Engineer: The target is a eukaryotic large ribosomal subunit protein uL6 alpha-beta domain-containing protein: MKDIYKQDELAIPEGVTVNIKSRQVTVSGPRGELSKNLRHLNIEINVVGQKIKFIVHHGLRKHVACIRTVRSLVNNMIVGVTKGFEYKMRYVYAHFPINVVVSANGDAVEIRNFLGQKVVFNVKMHEGVTVASSSSQKDELVLTGNSLENVSQSAADIQQSCLVKNKDIRKFLDGIYVSERNVLESA

The starting minibinder is: GEKDEAFAKQVIRIHVRRARREEPGISDEELLYFGKEFMMPQLAPLFESEEAAIDYLVRVVESQ

The two are predicted to dock like this:
């Protein structure tokens, strides 16, 4: 029987520990620790020396295509615990300035005066994500965290929270949008 | 292009996608009309020129 065999690998940088048990991947580094359960994937993941190997044995074409996605997921965990992720968001408005109030802990935002509306939009950050008003740029939020998944989802939640009611959405750009996606420097 | 132009391009992509989701039968001509009339005043200054901004809007509408 000749089946498709594919492998890929990812180097483990200094200061990072990767532990894999029962298809649960735990990545620890200077900024903290991330863990992800991959038990639903048909990909072998092993730590060999200073590398992580991803292997598909006897796999279908779709399982082979997943190997790159899994490698990227683990790489993002490594980047997260070593450097961290930062999303910047900018407010866009014509007439009614958007007022954003960041919670004391940086775990939530209140969005007020959107299109002059009285309703307040409340958006909670995902686990490990801190939001702050930019000190250097007007009308800007900065989201940071170790989990790219959580940082990006928190930004998406903010972007999608601003609901246009009883108006033609094609005529109004008002909103809070992702402007930059950065990897932070190691501290 | 710099950070401002990249940002404006992203806003254009998001807005066209939203408009199509809200009105699935909207024509390319309608999207271009609304983009030119209502997006360009705020977004065109972030491009090298208004022509560049309109060219990008056209590409987005025609490619999606």

Analyst: Every structure and binding change here is a computer prediction, not a lab measurement.

Engineer: Should F34Q/Q42V/L43V be avoided?

Analyst: Yes, predicted binding drops. In the binder's second helix, position 34 loses target Lys171, Val42 cannot keep glutamine's hydrogen bond to the target's Tyr93 backbone, and both valines fall short of target Leu173. The smaller side chains probably cover less surface, though no single substitution can be blamed.

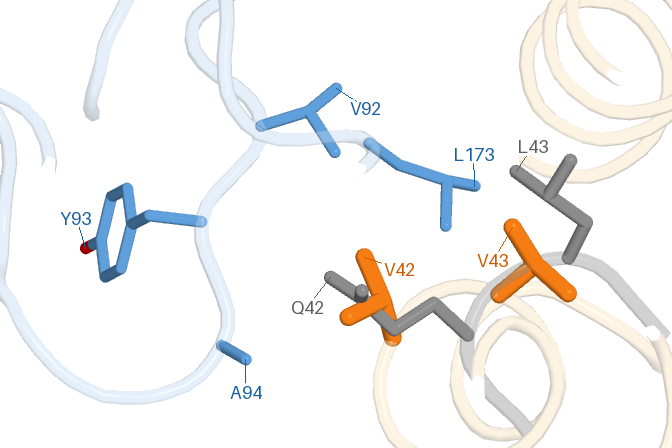
Q42V and L43V near target Tyr93, Ala94 and Leu173, with old side chains gray, new ones orange and target residues blue. Dashes in these pictures mark polar contacts in a single prediction; the text counts only contacts that most of the models share.

Engineer: Does H15N undermine what the starting design does well?

Analyst: No, it is predicted to build on it. Like histidine, this first-helix asparagine touches target Leu173, but its amide adds a hydrogen bond to target Tyr177. That may outweigh binder Arg18's lost bond to the target's Gln159 backbone. This becomes the best design so far.

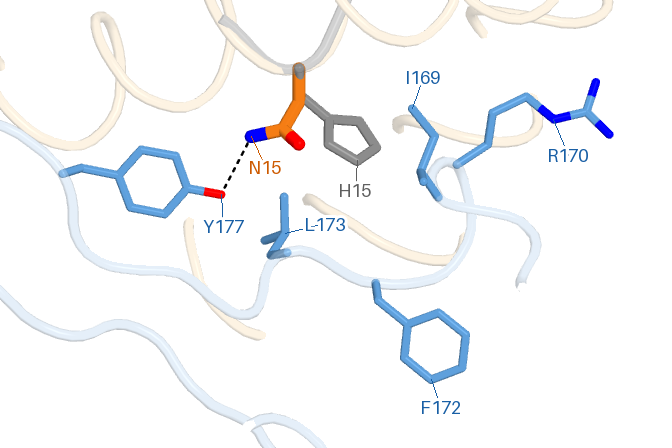
H15N with target Leu173 and Tyr177.

Engineer: Would E22W/E23W/E30Y be expected to raise or lower binding?

Analyst: Lower it, most likely, so we keep H15N alone. The tryptophans, where the first helix runs into the loop, reach target Lys167 and Phe172, while Tyr30 in the second helix finds no lasting partner. Target Arg170 loses its salt bridge to Glu23 and its contacts with binder Ala19 and Phe34, so the bulk may disturb the existing fit.

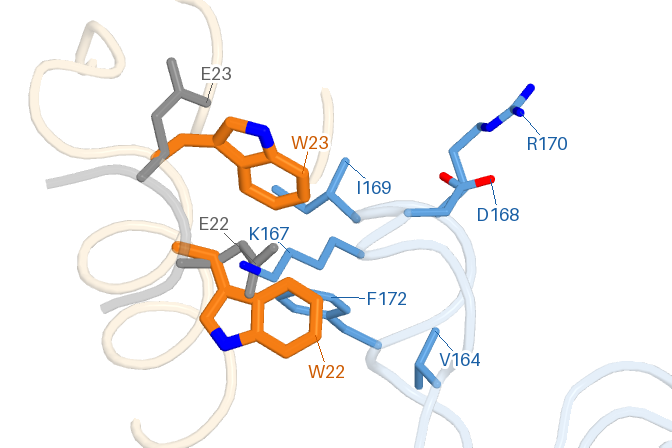
E22W and E23W with target Lys167, Ile169, Arg170 and Phe172.

Engineer: Sort V11T/I14V/L43I into stronger binder, weaker binder or no change.

Analyst: Much weaker, by prediction, with no reliable placement on the target. Binder Val11 and Ile14 normally rest against target Tyr177, and Leu43 against target Leu173. Adding a hydroxyl, trimming a carbon and moving a branch may together spoil that hydrophobic fit.

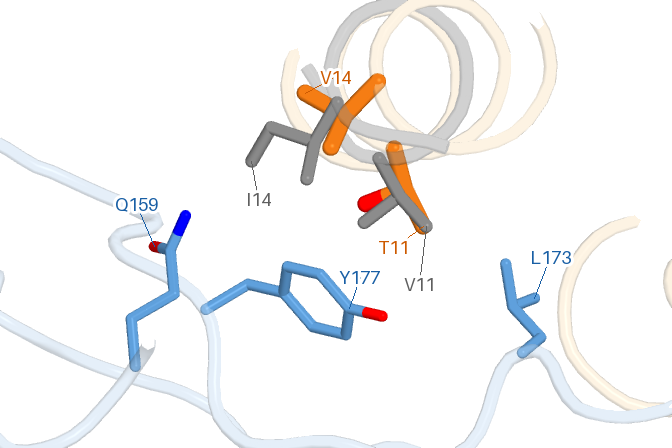
V11T and I14V with target Leu173 and Tyr177.

Engineer: Tell me whether R18F/I26Y affects binding.

Analyst: It seems to: predicted binding weakens sharply. Phe18 gives up arginine's hydrogen bond to target Tyr177 for contact with target Leu163 and Val164. In the binder's loop, Tyr26 bonds to the target's Ile169 backbone, whereas isoleucine lay against target Arg170. The binder shifts and its Lys3 loses a salt bridge to target Glu180, suggesting the rings fit only at a cost elsewhere.

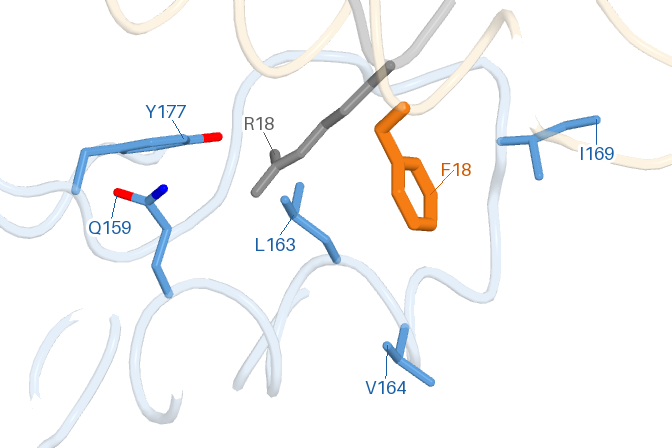
R18F with target Leu163, Val164 and Tyr177.

Engineer: Does Q10R/V11I weaken binding?

Analyst: No, predicted binding looks about the same, and neither substitution is kept. In the first helix, Ile11 meets target Tyr177 as valine does. Arg10 bonds to the backbone of target Val178, which glutamine only grazes, but sits near the like-charged target Arg181. Binder Asp4 also loses its salt bridge to target Arg90, so gains and losses may cancel.

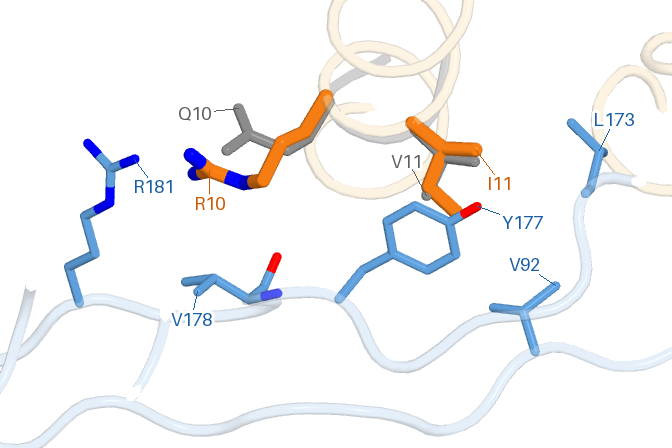
Q10R and V11I with target Tyr177, Val178 and Arg181.

Engineer: Should K3S be avoided?

Analyst: Yes, modelled binding falls. Near the binder's N-terminus, Lys3 lies along target Glu180 and pairs with its charge. Short, neutral serine does neither, which probably explains the drop.

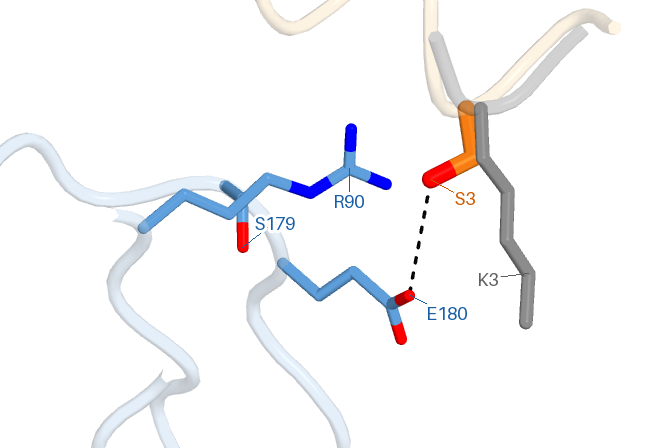
K3S with target Arg90, Ser179 and Glu180.

Engineer: Does F38D undermine the best design so far?

Analyst: Yes, severely, according to the prediction. In the second helix, Phe38 leans on target Lys171. Aspartate keeps that contact, adds target Arg170 and bonds to the backbone of target Phe172 and Leu173, though binder Gln42 loses its bond to target Tyr93. The new contacts don't explain the loss; perhaps they cannot repay removing a ring and burying a charge.

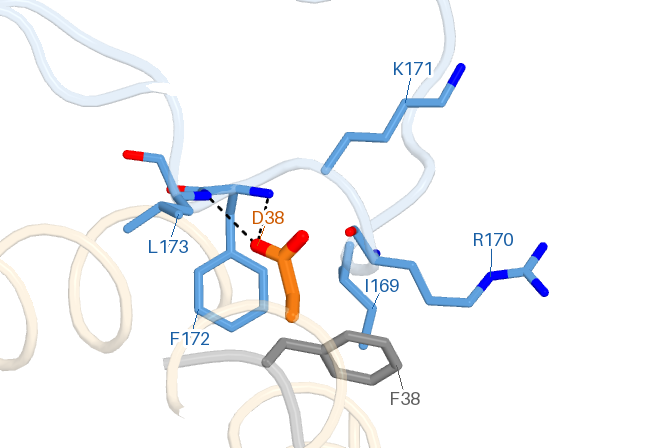
F38D with target Arg170, Lys171, Phe172 and Leu173.

Engineer: Would you expect F7W to raise or lower binding?

Analyst: Lower it greatly, most likely; no dependable bound arrangement emerges. Phe7, in the first helix, nestles among target Arg90, Val92, Tyr177 and Ser179. Tryptophan's larger ring may not fit there.

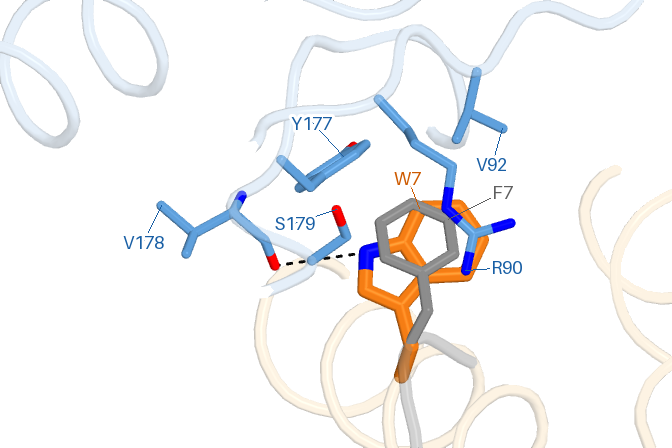
F7W with target Arg90, Val92, Tyr177 and Ser179.

Engineer: Which bin does F7Q fall into: stronger, weaker or unchanged?

Analyst: Far weaker, as modelled, again without a trustworthy placement. Polar glutamine offers no ring to target Val92 and Tyr177. Taken with tryptophan, this suggests the site needs both phenylalanine's size and its hydrophobicity.

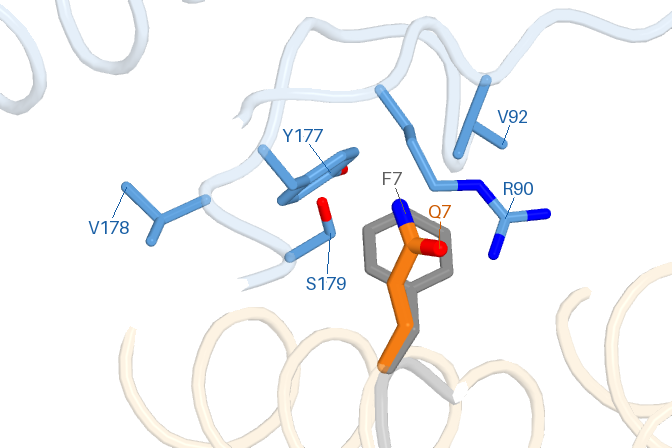
F7Q laid onto the earlier design's pose, with target Arg90, Val92 and Tyr177.

Engineer: Tell me whether F38D/Q42K changes binding.

Analyst: It appears to: computed binding weakens greatly. Position 38 moves from target Lys171 to Arg170. Lys42 touches target Leu173 but lacks glutamine's hold on target Tyr93 and Ala94, and binder Glu23 loses its salt bridge. F38D alone already causes a large predicted drop, so lysine's share is unclear.

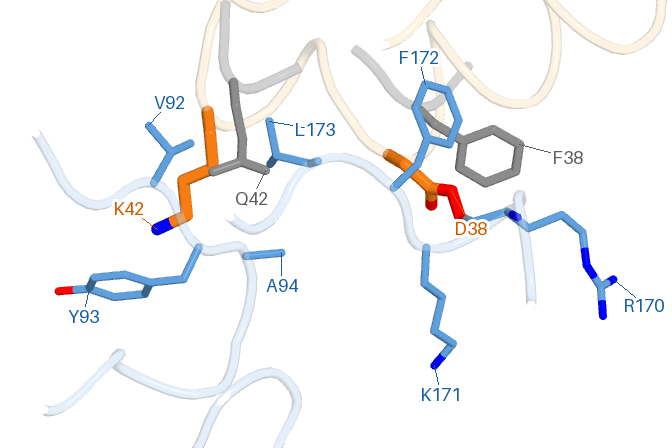
F38D and Q42K with target Tyr93, Ala94, Arg170, Lys171 and Leu173.

Engineer: Does A19E weaken binding?

Analyst: Yes, by a large predicted margin. Ala19, in the first helix, sits against target Arg170. Glutamate forms no salt bridge there and only brushes target Lys171, while binder Glu22 loses target Ile169. The spot may be too cramped for a long, charged side chain.

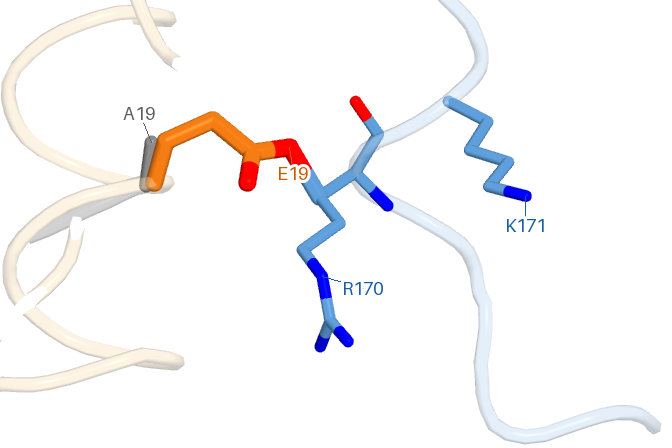
A19E with target Arg170 and Lys171.

Engineer: Should Q10R/E23K be avoided?

Analyst: No, it boosts predicted binding and becomes the best design so far. Arg10 again bonds to the target's Val178 backbone. In the loop, Lys23 abandons the salt bridge to target Arg170 and lies against target Ile169, while binder Asn15 and Arg18 gain target Phe172. That rearrangement may be the benefit. Q10R was neutral alongside V11I, which hints at E23K, but neither is tested alone.

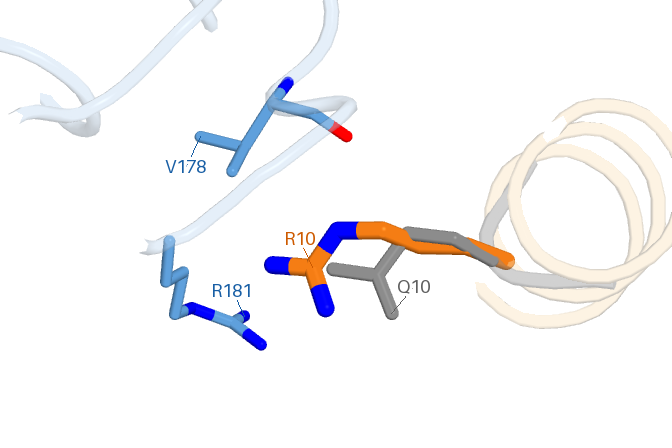
Q10R with target Val178 and Arg181.

Engineer: Does M40I undermine what that design does well?

Analyst: No, it keeps pace in the prediction, and Met40 stays. Neither side chain at this second-helix position makes lasting contact with the target. Binder Glu22 loses its salt bridge to target Lys167, apparently at little cost.

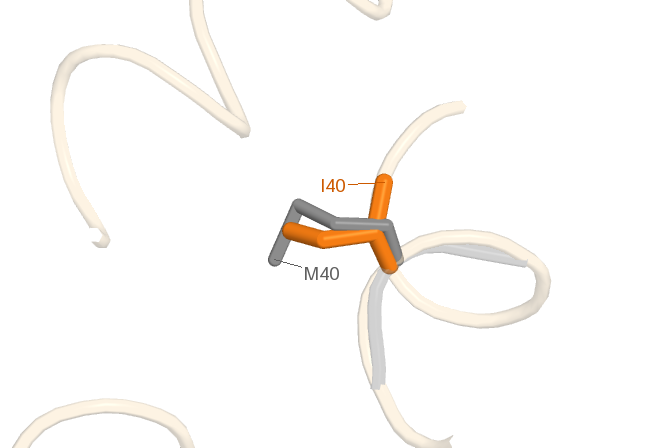
M40I, with no target residue close enough to be drawn.

Engineer: Would A6R/F34I/F38Y be expected to raise or lower binding?

Analyst: Raise it, most likely, and all three substitutions carry forward. Position 6, in the first helix, stays clear of the target. Ile34 keeps target Ile169 but releases target Arg170, which Tyr38 touches as phenylalanine did. Binder Ala19 and Glu22 also reach Ile169, so a closer fit around that hydrophobic side chain may help, though no substitution earns the credit alone.

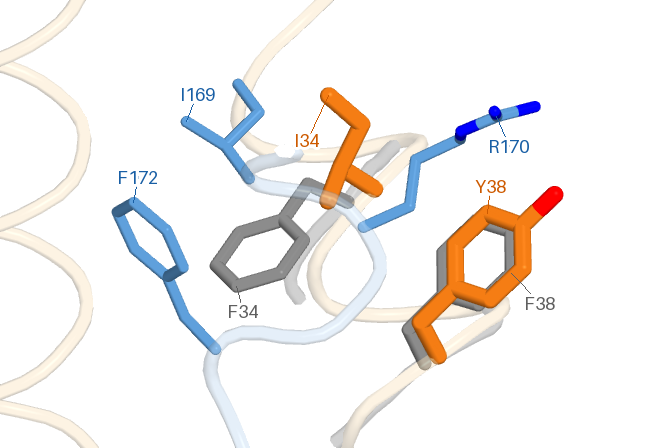
F34I and F38Y with target Ile169, Arg170 and Phe172.

Engineer: Sort N15H/K23E/Y38F: stronger binder, weaker binder or no change?

Analyst: A much weaker binder, the prediction says. These reversions restore Glu23's salt bridge to target Arg170 and move the ring at 38 to target Lys171. His15 still bonds to target Tyr177, so that bond alone cannot explain asparagine's earlier advantage. Binder positions 15 and 18 lose target Phe172, and Ala19 loses target Ile169, suggesting those contacts matter more than the salt bridge.

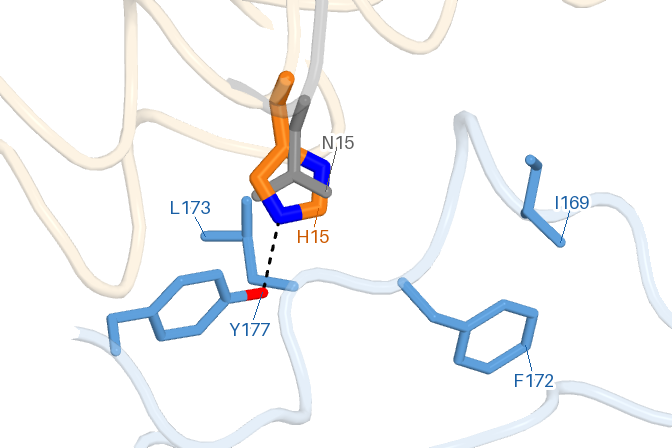
N15H with target Phe172, Leu173 and Tyr177.

Engineer: Which design comes out best overall?

Analyst: The one carrying A6R/Q10R/H15N/E23K/F34I/F38Y, with a confidently modelled interface and far better predicted binding than the start: GEKDERFAKRVIRINVRRARREKPGISDEELLYIGKEYMMPQLAPLFESEEAAIDYLVRVVESQ

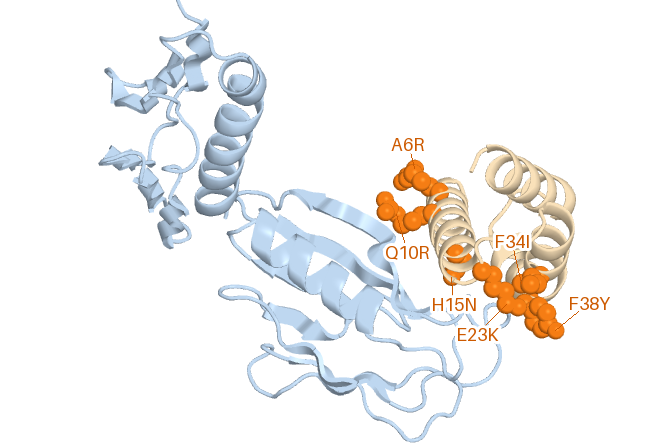
The final complex, with the target pale blue, the binder pale orange and side chains that differ from the start as orange spheres.

Engineer: What does this target want from a binder?

Analyst: Along its strands, the predictions favor phenylalanine at binder position 7, hydrophobic side chains at 11 and 14 against target Tyr177, and asparagine at 15 bonding to that tyrosine. Binder Lys3 and Asp4 supply opposite charges for target Glu180 and Arg90.

Along its loops, they favor binder Asn15 and Arg18 against target Phe172, small Ala19 and hydrophobic Ile34 against target Ile169, and an aromatic ring at 38 beside target Arg170. Binder Met39, Gln42 and Leu43 cover target Leu173. Arg10 and Lys23 are favored as a pair.

They disfavor tryptophan or glutamine at 7, serine at 3, and acids at 19 or 38, even with basic target residues nearby. Rings added together at 18 and 26, or at 22, 23 and 30, also lower predicted binding. Extra contacts appear to help only when the surrounding fit survives.